# Fitting a minibinder to a Methanocella aldolase

This site on L-fuculose-phosphate aldolase from Methanocella mixes nonpolar patches with charged and hydrogen-bonding groups. A binder must cover the greasy parts without depriving polar neighbors of water or a partner. Here a 63-residue minibinder approaches it mainly with its third helix and an earlier loop.

Target sequence: MWREIAYWGKKLDDAGLVSSRFGNISVRTKNGLLIKRSGVMLGNIQGPEDLVEVGLHPSDDEDDSIESLASTETPSHCAIYLSTNARAIIHAHPRFGIIESLLQKDEVKPLDSEGLPFLGTIPIIDGETGSQLLYDNVSRLFSTGKYKGALNRGHGSFAIGGDLADCFNTTAMIEHSCFVKYHVDLAKK

Starting binder: MSLREKLLEALKKGEIQSPDQVEFIIEENPDVSEEEFREEYLEAASEFLKGFERRYILKKRRR

Predicted structure:
Amino acid sequence: MWREIAYWGKKLDDAGLVSSRFGNISVRTKNGLLIKRSGVMLGNIQGPEDLVEVGLHPSDDEDDSIESLASTETPSHCAIYLSTNARAIIHAHPRFGIIESLLQKDEVKPLDSEGLPFLGTIPIIDGETGSQLLYDNVSRLFSTGKYKGALNRGHGSFAIGGDLADCFNTTAMIEHSCFVKYHVDLAKK
Amino acid sequence: MSLREKLLEALKKGEIQSPDQVEFIIEENPDVSEEEFREEYLEAASEFLKGFERRYILKKRRR
């Protein structure tokens, strides 16, 4: 389990899809999710100690030190898992995805021949990290079953799927399609 | 008990943890449309997540 998360974290870092200590990966477990520990670099996961398993239903006896170890993105991943049948989530920082999320109003429409069939349009949602607005928006969006991924305006991407390979492919395609759209739009000015 | 309250209670008890686990509640509410059920589920999940926000976000900001 941890080796697969480490592998895709490294792939994200090598592809320039995460920056520094930002971004996260989680996978669905029987009783919760396994997610990167707060403060760990996604491209430098070196053992199971860099991950933490947290539940989707808090108990009164839950240990506060486990909660302090978990990524601040944990509630966004919980919101998605509660509202979908996803088994994996990648939150990344595709640079051209972020750029297009700031240039477009409600969505990015891919111009490349593979992006539009693969992604459809790429919806753009609002909400700051740590806000209920973000958790409600990711839940509402992904509960429709229409989207493999989305952009959080000015922040990054969420990709959901049956495994981390699917989530990586969606993340990379978001960046590719946004790269093409940005440069095509710029060339047409 | 309203549909939303039933869904929230089931979330709190861990009886549902994803949308594919709600069939027993759907069967009790056959007159509710799929879209209305989804909206009630989202509202219940939103309320449920308020407890998570306090556990994961506010405690970290104190440190």
């Amino acid at each position: 389990m941890w080796r697969e998360i480490a592998y895709w974290g490294k792939k994200l870092d090598d592809a320039g899809l995460v920056s520094s200590r930002f971004g996260n990966i989680s996978v669905r477990t029987k009783n919760g999710l396994l997610i990167k520990r707060s403060g760990v670099m996604l491209g430098n996961i070196q053992g199971p100690e860099d991950l933490v398993e947290v539940g989707l239903h808090p108990s009164d006896d839950e240990d506060d030190s486990i909660e302090s170890l978990a990524s601040t993105e944990t509630p966004s991943h919980c919101a998605i898992y509660l509202s979908t049948n996803a088994r994996a989530i990648i939150h990344a920082h595709p640079r051209f995805g972020i750029i297009e999320s700031l240039l477009q109003k409600d969505e990015v429409k891919p111009l490349d021949s593979e992006g539009l069939p693969f992604l459809g349009t790429i919806p753009i949602i609002d909400g700051e990290t740590g806000s209920q607005l973000l958790y409600d928006n990711v839940s509402r969006l992904f509960s429709t079953g229409k989207y493999k991924g989305a952009l959080n305006r000015g922040h990054g991407s969420f990709a959901i799927g049956g495994d981390l390979a699917d989530c990586f492919n969606t993340t990379a395609m978001i960046e590719h399609s946004c790269f093409v759209k940005y440069h095509v739009d710029l060339a047409k000015k | 008990m309203s549909l939303r309250e039933k869904l929230l209670e089931a979330l709190k008890k861990g009886e549902i943890q994803s949308p594919d686990q709600v069939e027993f509640i759907i069967e009790e509410n056959p007159d509710v449309s799929e879209e209305e059920f989804r909206e009630e589920y989202l509202e219940a999940a939103s309320e449920f997540l308020k407890g998570f926000e306090r556990r994961y976000i506010l405690k970290k900001r104190r440190r």

All structures and binding effects below are model predictions, and experiments might show otherwise. Mutations are always in the binder, and each variant is built on, and compared with, the best design so far.

## The third helix and the neighboring loop

The first variant puts leucine in place of Ala45, a third-helix residue with no lasting target contact. The prediction is level, so alanine stays. Leu45 reaches the target's Leu82, but the binder's Tyr41 stops packing there, suggesting that one contact is traded for another.

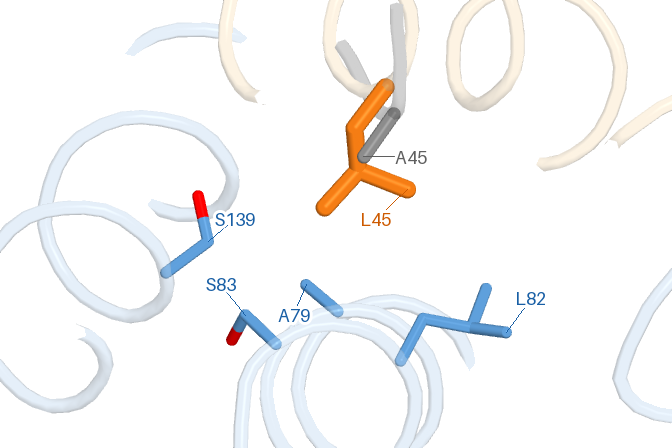
Leucine in place of Ala45 near the target's Leu82 and Ser83, with the old side chain gray, the new one orange and target residues blue. The close-ups each come from a single predicted structure, whose polar contacts are dashed; the text counts only contacts that most of the models share.

Next come alanine in place of Gln17 and histidine in place of Lys50. From the loop, Gln17 hydrogen-bonds to the target's His57 and, through its backbone, to Arg28; Lys50 only grazes the target's Gln132. The pair comes out behind in the prediction and is dropped. His50 hydrogen-bonds to Gln132, while Ala17 keeps only the backbone bond. Losing the His57 bond may matter, but neither mutation is tested alone.

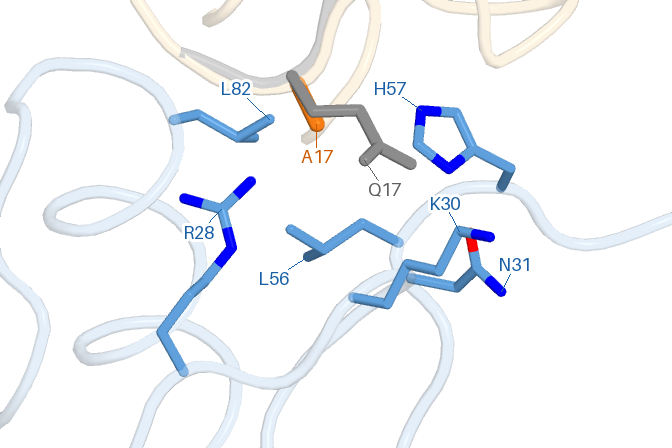
Alanine in place of Gln17, with the target's Arg28, Leu56 and His57.

Phenylalanine in place of Tyr56 removes the hydroxyl from a third-helix ring lying against the target's Val54, Glu67, Ala70, Thr74 and Pro75. The score is essentially unchanged, and tyrosine remains. Phe56 keeps Ala70, Thr74 and Pro75, so the ring probably supplies most of what this position offers.

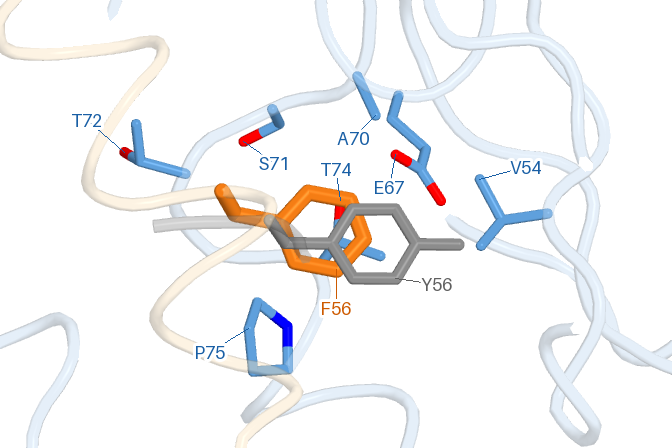
Phenylalanine in place of Tyr56 among the target's Val54, Glu67, Ala70, Thr74 and Pro75.

Another variant combines tyrosine in place of Gln17, the partner of the target's Arg28 and His57, with phenylalanine in place of Tyr41, which packs on the target's Leu82 and hydrogen-bonds to its backbone. It is inferior by the score and is set aside. Tyr17 lies against Asn31, Leu56 and His57, and Phe41 still meets Leu82, but both side-chain hydrogen bonds disappear. The added packing apparently cannot compensate, though either mutation could be responsible.

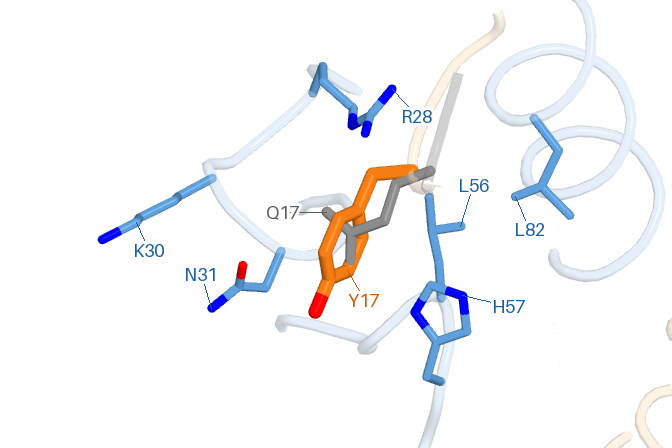
Tyrosine in place of Gln17 beside the target's Arg28, Asn31, Leu56 and His57.

## Around the target's Arg140 and Leu82

Threonine in place of Leu42 shortens a third-helix side chain resting on the target's Ser139, Arg140 and Ser143. This variant comes out far behind in the prediction, so leucine stays. Thr42 touches only Arg140, and the binder also loses Arg38's hydrogen bond to Ser143 and Glu39's salt bridge to Arg140. Leucine likely seats this stretch of helix so that its polar neighbors can reach their partners; threonine is also less suited to helices.

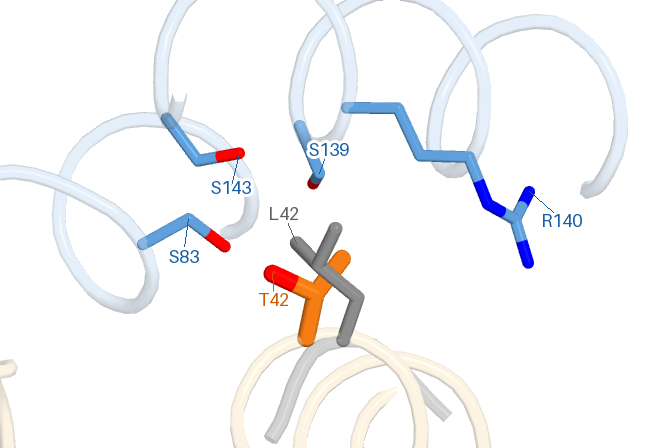
Threonine in place of Leu42, facing the target's Ser139, Arg140 and Ser143.

In the first helix, methionine in place of Leu11 alters a residue that just brushes the target's His57 and Leu82. The variant is superior by the score and becomes the best design so far. Met11 packs against Leu82, as does the binder's Ala45, although the binder's Tyr56 and Ile57 lose some packing. Methionine's longer, flexible chain plausibly reaches a nonpolar surface that leucine could not.

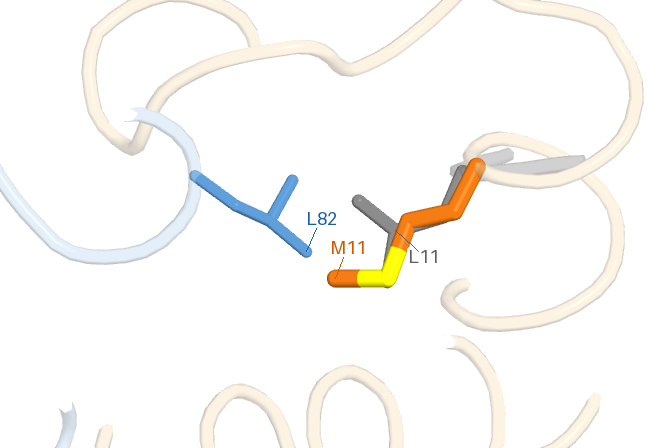
Methionine in place of Leu11 next to the target's Leu82.

## The middle of the third helix and the His57 edge

Isoleucine in place of Leu49, which now contacts the target's Ala79 and Leu82, is paired with glutamate in place of Arg54, which has no steady partner. The prediction barely moves, and neither is kept. Ile49 adds the target's Cys78 and Tyr135, while Glu54 stays unengaged. The binder also shifts and its Phe48 leaves His57, perhaps offsetting the new packing.

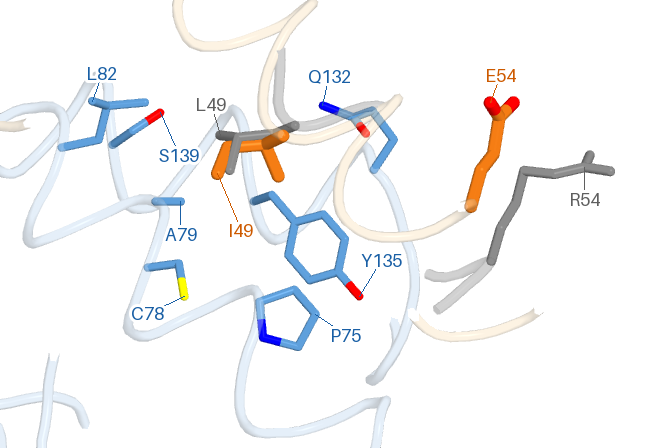
Isoleucine in place of Leu49 and glutamate in place of Arg54, with the target's Cys78, Ala79, Leu82 and Tyr135.

Histidine in place of Gly14 adds a side chain to a loop position that skims the target's His57. By the score it is a tie, so glycine remains. His14 gets no firmer hold on His57, and the binder's Met11 and Phe48 lose some packing. The added ring seems to find nothing useful.

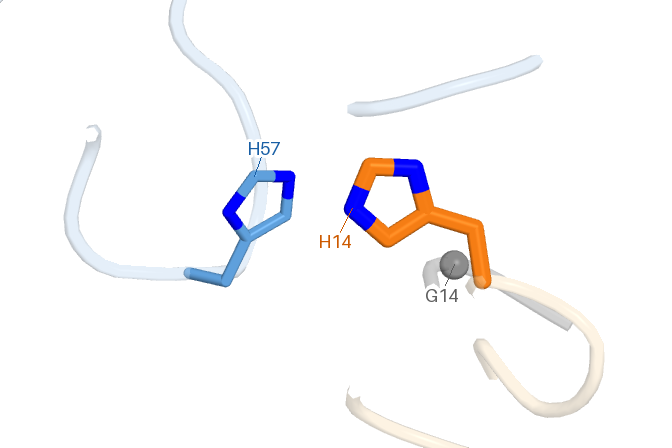
Histidine in place of Gly14 near the target's His57.

Isoleucine in place of Leu49, the residue on the target's Ala79 and Leu82, now comes with isoleucine in place of Glu53, which only grazes the target's Gly130, Ser131, Gln132 and Tyr135. This combination comes out ahead in the prediction, and both mutations carry forward. Ile49 sits on Cys78 and Ala79, and Ile53 on Gln132 and Tyr135. A nonpolar side chain probably suits Tyr135's ring better than a carboxylate that must stay hydrated. The earlier tie involving Ile49 points toward Ile53, without isolating it.

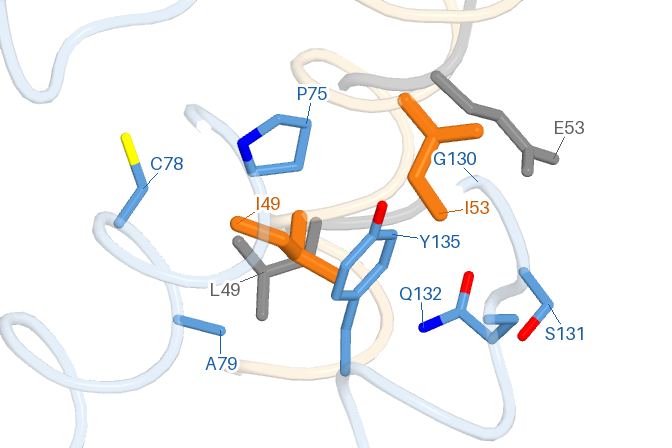
Isoleucine in place of both Leu49 and Glu53, with the target's Cys78, Ala79, Gln132 and Tyr135.

The next variant has arginine in place of Lys13, which hardly touches the target's His57, and glutamate in place of Gln17, which by now packs on the target's Leu56 and bonds to Arg28 through its backbone. It draws level in the prediction and is not adopted. Arg13 finds no steady partner, while Glu17 forms a salt bridge with Arg28. Such a pairing may only repay the cost of taking water from both charges.

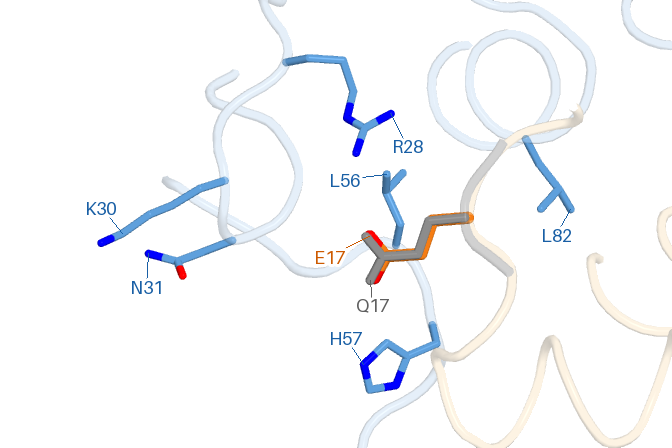
Glutamate in place of Gln17 beside the target's Arg28 and Leu56.

Isoleucine in place of Phe52 removes a ring touching the target's Leu56, Pro58, Pro75 and Cys78, while histidine in place of Arg61 changes a residue grazing the target's Thr129 and Gly130. The score hardly differs, so both original residues stay. Ile52 keeps all but Leu56, His61 makes no lasting contact, and the binder's Arg63 gains a salt bridge to the target's Asp64. This patch may need nonpolar bulk more than an aromatic ring.

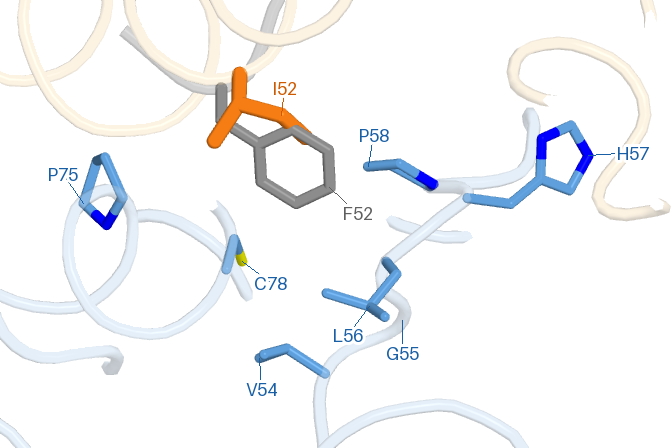
Isoleucine in place of Phe52, with the target's Leu56, Pro58, Pro75 and Cys78.

## The charged rim

Aspartate in place of Glu43 shortens a third-helix side chain that forms a salt bridge with the target's Arg140. There is no clear change in the prediction, and glutamate is retained. Asp43 scarcely reaches Arg140, suggesting that this bridge adds little, perhaps because the binder's Glu39 also pairs with that arginine.

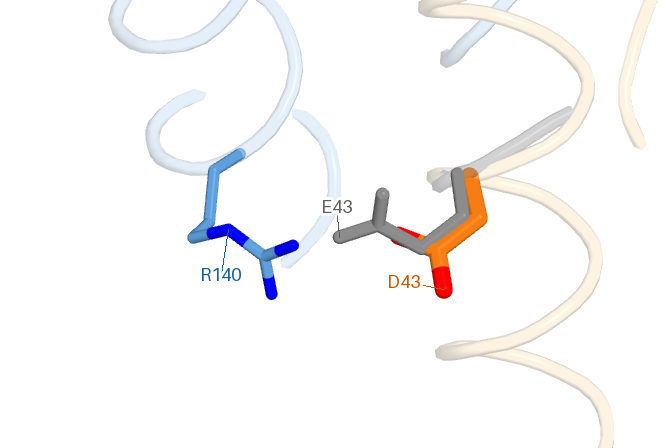
Aspartate in place of Glu43 opposite the target's Arg140.

Alanine in place of Glu43 removes that charge entirely, and glutamate in place of Lys59 reverses one that pairs with the target's Asp64 and Glu67. Again the score is about the same, and neither mutation is kept. Both new residues lack steady contacts, while the binder's Lys60 and Arg61 gain hydrogen bonds to the target's Ser38 and Thr129 backbone, respectively. The lost bridges appear dispensable, or else these bonds compensate.

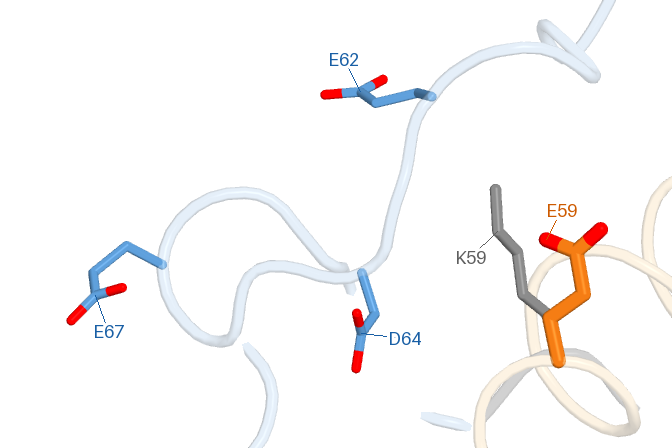
Glutamate in place of Lys59 near the target's Glu62, Asp64 and Glu67.

## The loop and helix around the target's Leu56

Tyrosine in place of Gln17, still against the target's Arg28 and Leu56, is combined with valine in place of Asp20, a loop residue in faint contact with the target's Asn85. The variant is far inferior by the score and is discarded. Both new residues keep the old contacts, which leaves the drop unexplained. Tyr17 is common to two losing variants, but it is never tried alone.

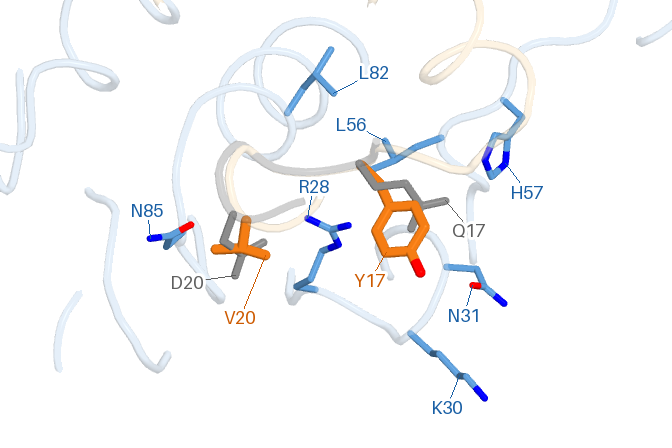
Tyrosine in place of Gln17 and valine in place of Asp20, with the target's Arg28, Leu56 and Asn85.

Leucine in place of Ala45, which now touches the target's Leu82, comes with alanine in place of Phe48, which covers the target's Leu56, Pro58 and Leu82. The pair comes out ahead in the prediction and is kept. Leu45 packs on Leu82 and Ser83, and Ala48 keeps only Pro58. The binder's Pro19 and Phe52 gain contact with Leu82 as Met11 loses it. Since Leu45 alone made no difference in the starting design, shrinking residue 48, a helical turn away, may give it room, though Ala48 is never tested separately.

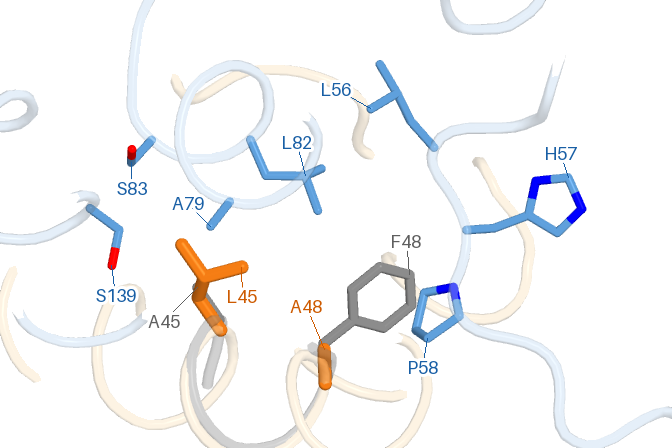
Leucine in place of Ala45 and alanine in place of Phe48, with the target's Leu56, Pro58, Leu82 and Ser83.

## The whole interface

That variant is the best overall, carrying Met11, Leu45, Ala48, Ile49 and Ile53. It comes out far ahead of the start in the prediction, with a confidently modelled interface.

Final binder: MSLREKLLEAMKKGEIQSPDQVEFIIEENPDVSEEEFREEYLEALSEAIKGFIRRYILKKRRR

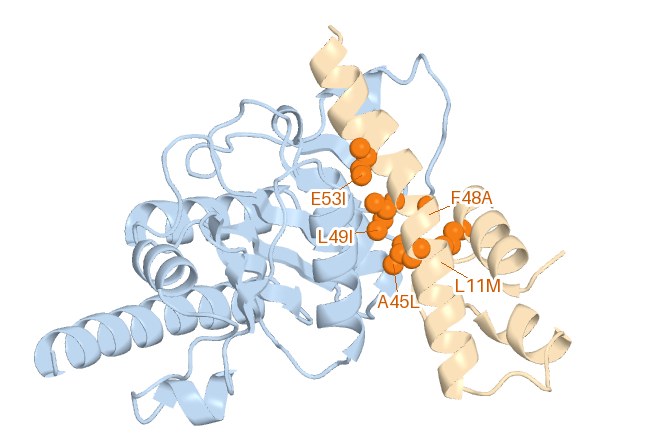
The final complex, with the target pale blue, the binder pale orange and side chains that differ from the start as orange spheres.

## What this target wants

The predictions favor a nonpolar stripe along the binder's third helix: leucine at 42 against the target's Arg140, leucine at 45 on Leu82 paired with a small residue at 48, and isoleucines at 49 and 53 around Tyr135. Position 52 suits nonpolar bulk, and 56 either tyrosine or phenylalanine. Methionine at 11 helps when introduced, although its Leu82 contact does not persist.

Around that stripe, the favored design keeps the binder's Gln17 bonded to Arg28, Arg38 to Ser143, Glu39 to Arg140, Tyr41 to Leu82's backbone, and Ser46 to Gln132 and Asp136. Salt bridges from binder positions 43 and 59 seem optional, and adding one at 17 brings no evident gain.

The predictions argue most directly against threonine at 42. They also disfavor the combinations that put alanine or tyrosine at 17, including those that strip the hydroxyl from Tyr41 or place valine at 20, though the blame within each pair remains uncertain.